# An antibody Fv against a ferredoxin-like subunit

How do you grip a surface that mixes a long, positively charged side chain with hydrophobic patches and exposed backbone? The charge needs polar partners, the patches need cover, and the backbone needs hydrogen bonds at the proper angles. That is the problem posed by our site on the delta subunit of a bacterial 2-oxoglutarate ferredoxin oxidoreductase.

Here is the target: MSAKRFNVIIDQERCKGCGLCLRFCPASILKIDTEKLNKKGYHPSSVIKMERCLGCGNCSVVCPDAAITIQLLEGKEGGGYE

And here is the starting Fv: VH: EVKLHQSGAELVNPGASVKISCKAPGYTFEYQYTEWVKQRPGHGLEWIGEILPGNGKINYNEKFKDKATFTADTSSNTAYMQLSSLTSDDSAVYYCAKNNINYWGQGTTVTVSS VL: DIELTQSPSSMYASLGERVTITCKASQDVRYFVNWFQQKPGKSPKTLIYHTNRLQDGVPSRFSGSGSGQDYSLIISSLEFEDMGIYYCLQYGILSVTFGGGTKLELK

This is the structural model for those sequences.
């Protein structure tokens, strides 16, 4: 059986830093990135440990800013995704 | 394994305040909500609210909005809940929890004397 | 508020029996369900998180399933140590609510 890998893509300019994606991530792989400031003045969400993503989609479903997309990368090397 | 350590039992007078601590070892403290839960016989379990220590965002259960105040100290990995204007209805076991109530503290018993 | 109706409220079961406890939500909770056990005088112990994920250190006889409004905790073969009260919870966008509990006693 092949291992499934996932990429979490966060549109950091849409993100208002509400923290819901952190709350609903069972693998705890997200943070509010206090070292970044988007053009709207928010600290956006960032991924800490992409390789631990479970592919559950919780973060995407709960995001009120529609800022998060989950990509299946089965059988592929990771790209320069963010 | 995440182990949450809460402060010890409290015996307090009506009208007083109490502050309960919850220490979470590990580097994820500021990235995970700290949840607070009340348990007493006949009332089941009740969610009091939550704080995200990294940015201080707080969500209260409306029932507890005037009773509880949350703070957090990221330098010591410790969250706090203060309960004010205590009455006999506030006598309960209070739990902290983390990671969507996946990891529980040992509980803090608060007894408000009559 | 999202109400969780847990069934049964209590039950007796024999060692080795398959036990199923159900949790019905008043609306779709999209897999945001945990199950925990509490023994008298003890703090809660999570068994299952996110519907069907087994918590570290929990025996594999415990499993979870469900979707939408309907969730279940299953003990495949009851052991003496499984006595206690079992709860479901949901963690929605703005609230957390708990089931009323299921007291599990050995026959």

Numbering runs sequentially along each chain, not by an antibody scheme. All the structures and binding effects are computed estimates, and it would take experiments to confirm them.

At the start, the target's Arg23 forms a salt bridge with heavy-chain Glu50, lies against heavy-chain Tyr33, and takes a hydrogen bond from the backbone of light-chain Tyr91. Next door, the target's Phe24 is covered by light-chain Phe32 and Tyr91.

## The loops around the target's Arg23 and Phe24

We begin with light-chain Tyr91 to Pro and Gly92 to Glu, and this variant shows poorer predicted binding. The computation finds no reliable pose, so we can reason only from what is removed. Proline in place of tyrosine and the loss of a flexible glycine could both distort the backbone that engages Arg23.

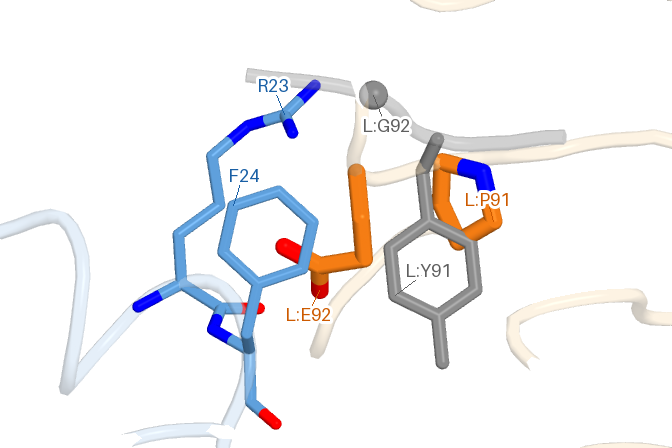
Light-chain Tyr91 to Pro and Gly92 to Glu, overlaid on the earlier pose by Arg23 and Phe24, with old side chains gray, new ones orange and target residues blue. In every panel, a dashed line is a polar contact in that particular model; a bond that most other predictions lack is treated as absent in the text.

Heavy-chain Tyr33 to Trp and light-chain Tyr91 to Asp, placed in the starting design, shift predicted binding unfavorably. An acid near Arg23 sounds attractive, but no dependable pose emerges. Aspartate gives up the ring on Phe24, and tryptophan may crowd the arginine.

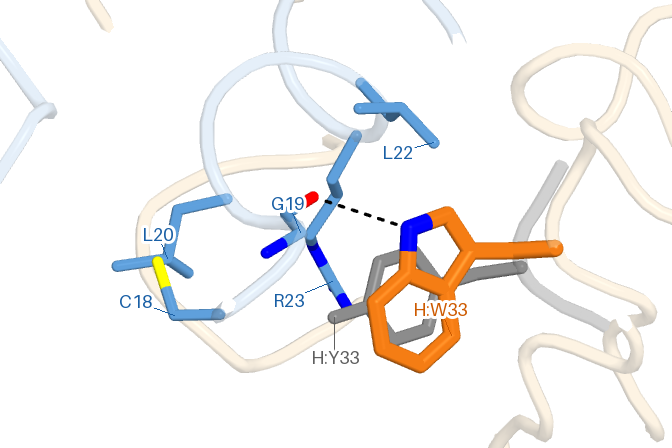
Heavy-chain Tyr33 to Trp, with the target's Leu20, Leu22 and Arg23.

Relative to the start, light-chain Arg30 to Glu with Tyr91 to Met seems, in the model, to disfavor complex formation. Arg30 only grazes the target's Val61 and Val62, and methionine keeps position 91 hydrophobic. The pose is nevertheless uncertain, and the old contacts do not tell us why.

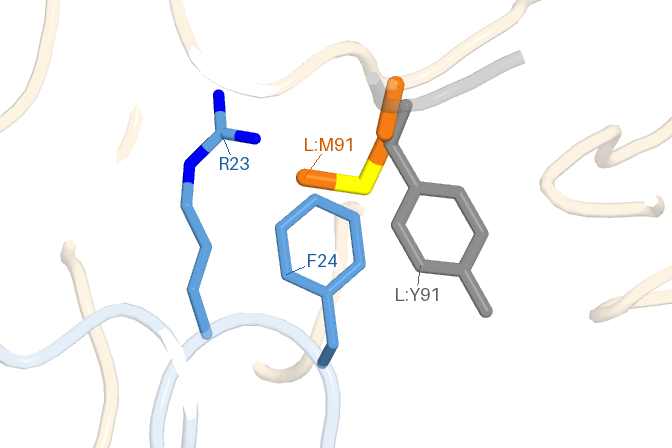
Light-chain Tyr91 to Met, with the target's Arg23 and Phe24.

With heavy-chain Glu35 to His and light-chain Gly92 to Leu, predicted affinity falls. The original residues only brush Arg23 and Phe24, respectively, yet the variant has no convincing pose. Perhaps there is little room for bulk at these positions.

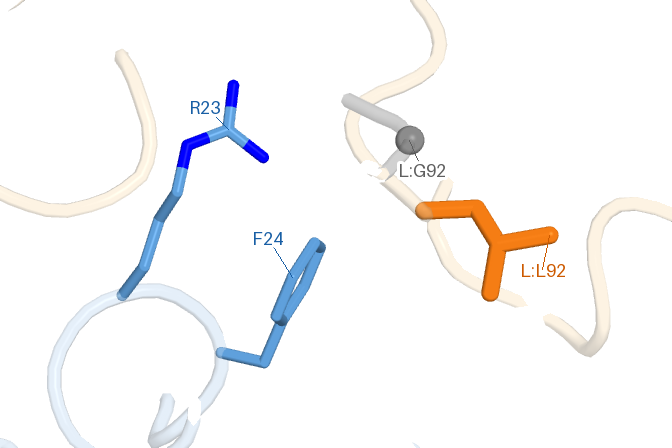
Light-chain Gly92 to Leu, overlaid on the earlier pose beside the target's Arg23 and Phe24.

## The target's Ser28 and its neighbors

After heavy-chain Asn99 to Tyr and light-chain Phe32 to Leu, we expect a loss in affinity. Asn99 hydrogen-bonds to the target's Ser28, while Phe32 spans its Phe24, Asn58 and Val62. Both contacts are put at risk together, and the docking becomes uncertain.

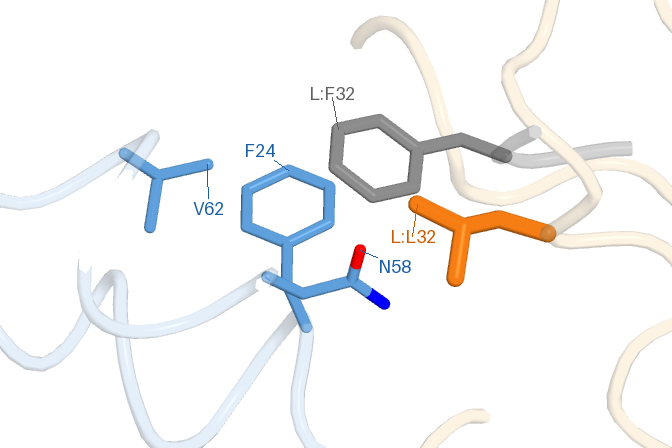
Light-chain Phe32 to Leu, with the target's Phe24, Asn58 and Val62.

The variant with heavy-chain Asn99 to Ile and light-chain Gly92 to Leu is also built from the start, and it is predicted to be the weaker binder. Again we have no trustworthy pose. Isoleucine's side chain cannot hydrogen-bond to Ser28, though the leucine may share the blame.

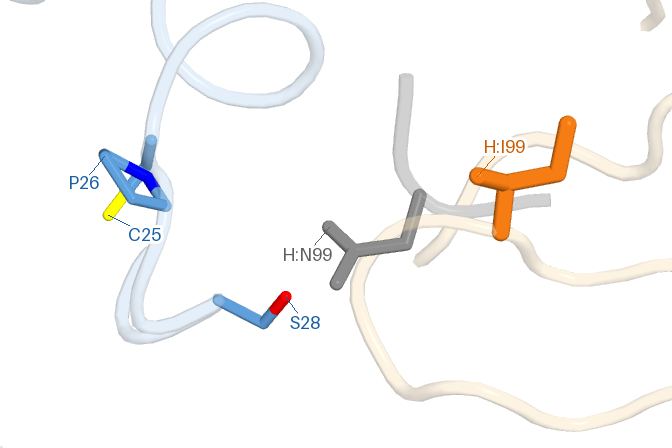
Heavy-chain Asn99 to Ile, with the target's Cys25, Pro26 and Ser28.

## The first heavy-chain loop and the target's Lys31

The variant with heavy-chain Tyr31 to Asp and Glu35 to Gly shows much better predicted binding. Tyr31 lies on the target's Lys31 and Ile48. Aspartate keeps only the lysine contact, where its negative charge plausibly helps, and Gly35 makes no lasting contact. Meanwhile, the backbones of light-chain Ile93 and Leu94 gain hydrogen bonds to Arg23, perhaps because the chains settle differently around it. We cannot divide the credit, and both edits go forward in the best design so far.

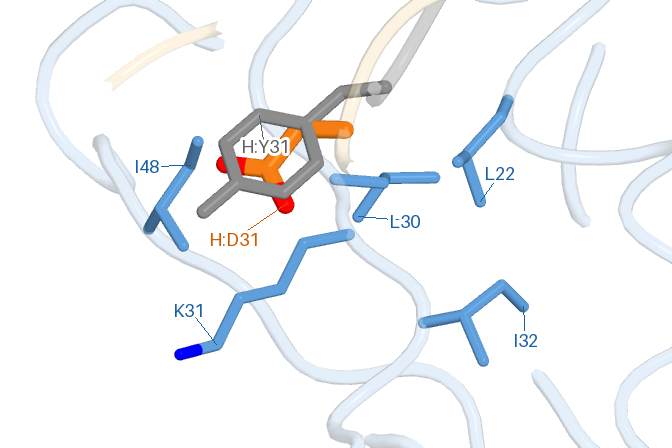
Heavy-chain Tyr31 to Asp, with the target's Leu22, Lys31, Ile32 and Ile48.

Heavy-chain Asp31 to Tyr and Lys57 to Arg, placed in that design, shift computed binding unfavorably. Tyrosine regains Ile48. Where Lys57 only skims the target's Cys18, arginine hydrogen-bonds to its backbone and rests on Leu20. Heavy-chain Gln32 loses its bond to Ser28. Notice that new contacts do not guarantee a gain; the acid near Lys31 may be worth more.

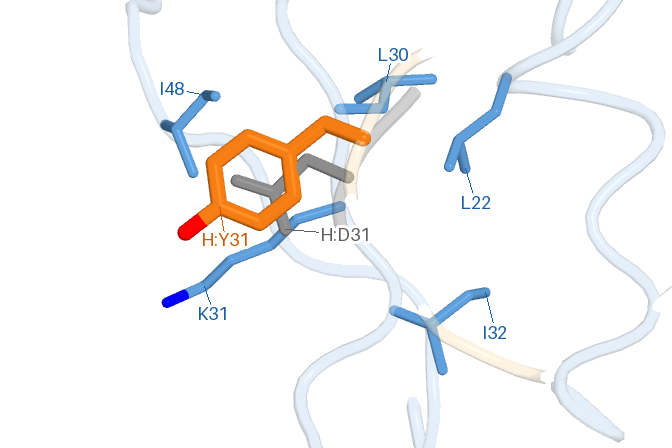
Heavy-chain Asp31 to Tyr, with the target's Leu22, Lys31, Ile32 and Ile48.

## The aromatic residues flanking the target's helix

Relative to the best design so far, heavy-chain Tyr33 to Phe with light-chain Tyr91 to Leu is predicted to disfavor the complex. By now Tyr33 hydrogen-bonds to the backbone of the target's Gly19 and covers Leu22 and Arg23. Phenylalanine, lacking the hydroxyl, loses that bond and the Leu22 contact. In the light chain, positions 91 and 94 lose their backbone bonds to Arg23. Gly92 gains one and Ile93 moves onto Leu20 and Phe24, apparently without making up the difference.

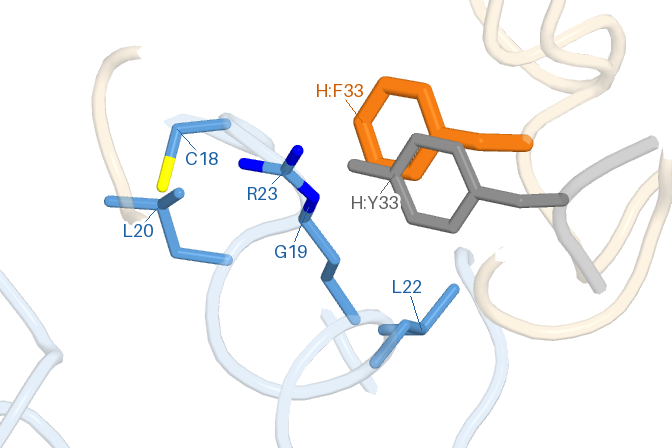
Heavy-chain Tyr33 to Phe, with the target's Gly19, Leu22 and Arg23.

When the binder instead takes heavy-chain Tyr33 to Phe with light-chain Leu94 to Thr, its predicted affinity falls sharply. No reliable pose remains. The hydroxyl is missing again, and threonine is probably a poor substitute for leucine against Phe24.

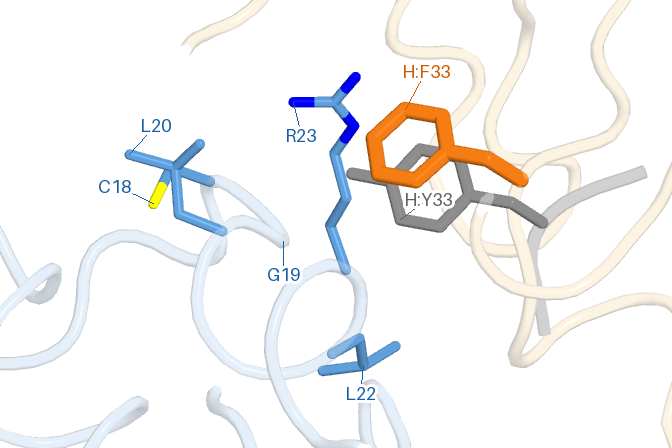
Heavy-chain Tyr33 to Phe in this variant, with the target's Gly19, Leu22 and Arg23.

After light-chain Phe32 to Tyr and Tyr91 to Glu, we expect a large loss in affinity. Phe32 sits against Phe24 and Asn58, where an added hydroxyl may not fit, and glutamate could disturb the loop holding Arg23. With the pose unresolved, these remain guesses.

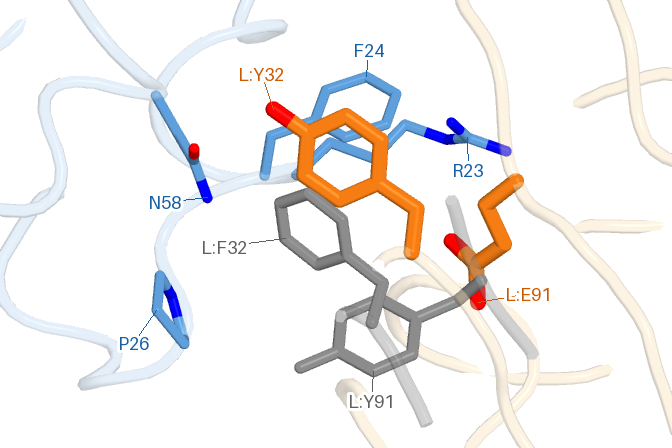
Light-chain Phe32 to Tyr and Tyr91 to Glu, with the target's Arg23, Phe24, Pro26 and Asn58.

## The second heavy-chain loop and the target's Cys18

The variant with heavy-chain Gly54 to Ser and Lys57 to Arg is predicted to bind more strongly than the best design so far. Serine turns a glancing contact with the target's Ile32 into real packing. Arginine again reaches the Cys18 backbone and Leu20, and heavy-chain Gln32 again lets go of Ser28. The same arginine edit has now appeared in a loss and a gain, so its companions matter: here Asp31 stays and Ser54 is added. We carry both edits forward.

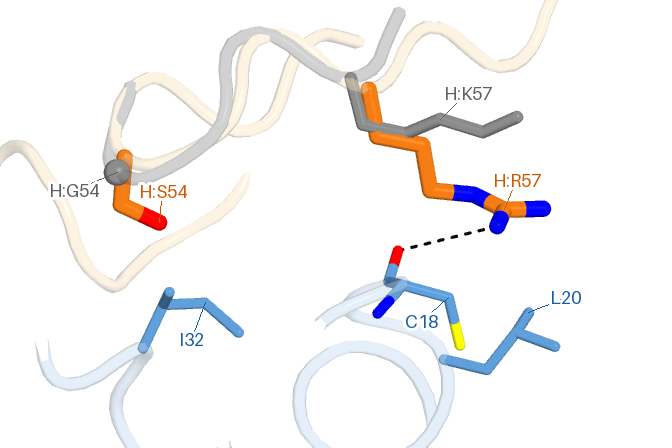
Heavy-chain Gly54 to Ser and Lys57 to Arg, with the target's Cys18, Leu20 and Ile32.

## Around the target's Arg23 and Pro26

The variant with light-chain Tyr31 to Lys and Tyr91 to Ser shows better predicted binding. Neither residue at light-chain position 31 holds a steady contact. Ser91 preserves the backbone bond to Arg23, and light-chain Phe32 now also reaches the target's Pro26. So the ring at 91 is dispensable in this setting, although the contacts leave the gain only partly explained. Both edits join the best design so far.

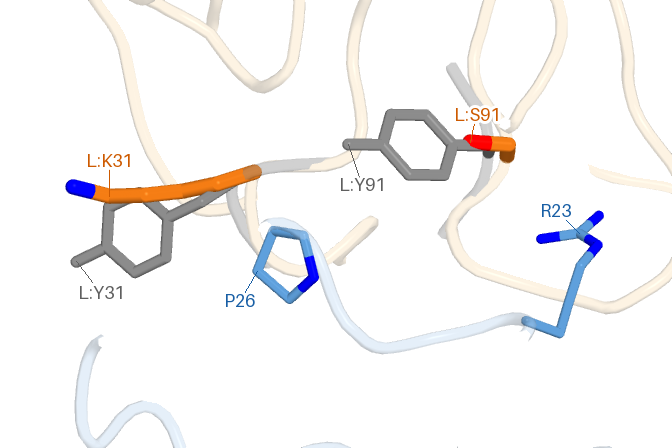
Light-chain Tyr31 to Lys and Tyr91 to Ser, with the target's Arg23 and Pro26.

Heavy-chain Asn99 to Arg and light-chain Gly92 to Leu, placed in that design, shift predicted binding far in the unfavorable direction. Arg99 trades the Ser28 bond for a place against Arg23, where like charges probably repel, and Leu92 still only brushes Phe24. Some contacts form elsewhere, but heavy-chain Asp31 and Asn100 lose their bonds to the backbones of Ile32 and Arg23, and light-chain Phe32 leaves Phe24.

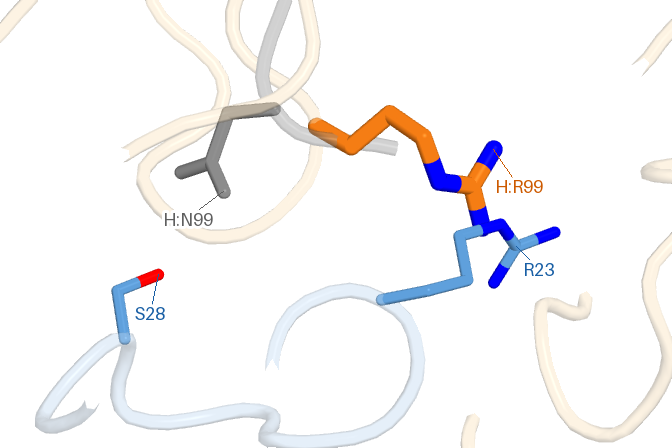
Heavy-chain Asn99 to Arg, with the target's Arg23 and Ser28.

Relative to the best design so far, light-chain Gly92 to Asp with Leu94 to Phe seems, by computation, to disfavor the complex strongly. Leu94 covers Leu20 and Phe24 while its backbone binds Arg23. Phenylalanine merely grazes Leu20, and Asp92 finds no steady partner. Heavy-chain Tyr33 also slides from Leu22 and Arg23 toward Cys18, suggesting that the whole pose shifts.

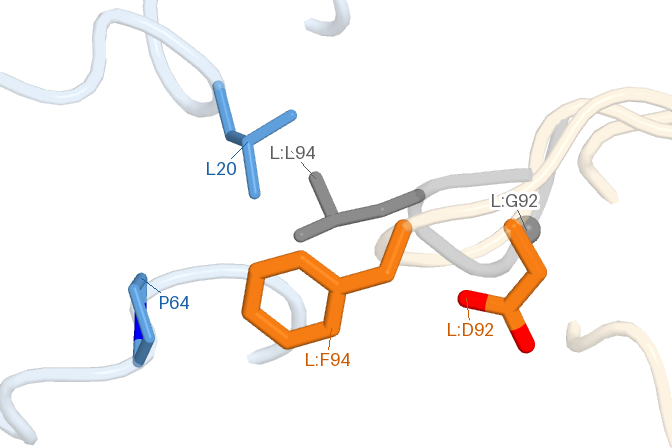
Light-chain Gly92 to Asp and Leu94 to Phe, with the old binder overlaid on the new pose near the target's Leu20 and Pro64.

With heavy-chain Glu50 to Tyr and light-chain His50 to Phe, predicted affinity falls steeply. The first edit removes the salt bridge to Arg23, and the second replaces the ring resting on Pro26. No credible pose is found. The lost charge pair is the likelier cause, but we have not tested it alone.

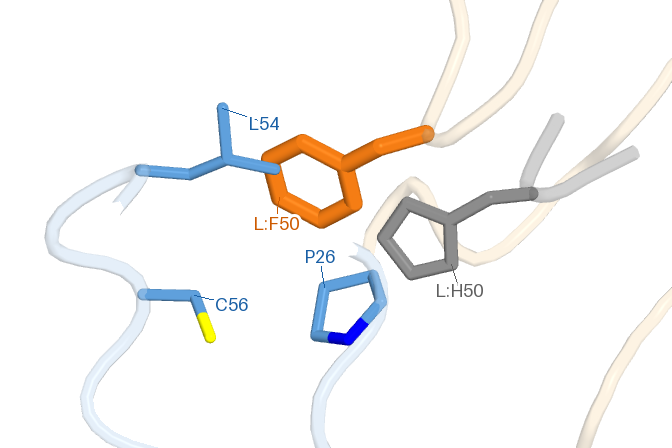
Light-chain His50 to Phe, with the target's Pro26, Leu54 and Cys56.

## The whole interface

The best design overall carries heavy-chain Asp31, Gly35, Ser54 and Arg57 with light-chain Lys31 and Ser91. It is predicted to bind far better than the start, with a confidently modelled interface.

Its sequence is: VH: EVKLHQSGAELVNPGASVKISCKAPGYTFEDQYTGWVKQRPGHGLEWIGEILPSNGRINYNEKFKDKATFTADTSSNTAYMQLSSLTSDDSAVYYCAKNNINYWGQGTTVTVSS VL: DIELTQSPSSMYASLGERVTITCKASQDVRKFVNWFQQKPGKSPKTLIYHTNRLQDGVPSRFSGSGSGQDYSLIISSLEFEDMGIYYCLQSGILSVTFGGGTKLELK

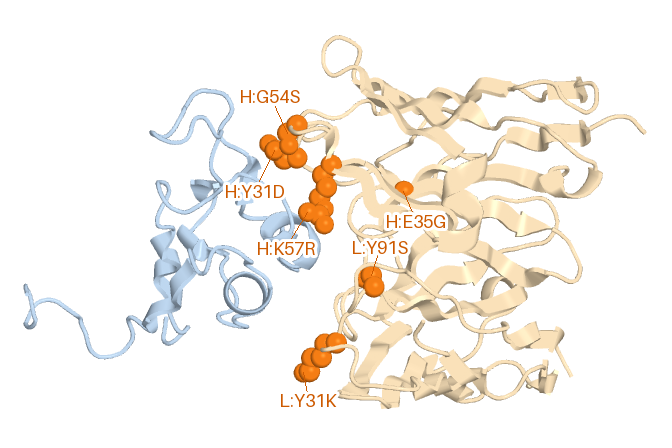
The final complex, with the target pale blue, the binder pale orange and the side chains that differ from the start as orange spheres.

So what does this target want? The predictions favor surrounding its Arg23 with an acid at heavy-chain 50, tyrosine at heavy-chain 33, asparagine at heavy-chain 100, and the backbone of light-chain 91, 93 and 94. They favor hydrophobic cover for Leu20, Phe24 and Pro26 from light-chain Leu94 and Phe32. Around the edges, they favor heavy-chain Asp31 by the target's Lys31, Ser54 against Ile32, Arg57 at the Cys18 backbone, and Asn99 paired with Ser28.

They argue against a positive charge beside Arg23, and against replacing heavy-chain Tyr33 or light-chain Gly92 and Leu94. At light-chain 91, serine is the only replacement seen in an improved variant, and acids bring no rescue. Since the edits all come in pairs, treat each single-position preference as an inference.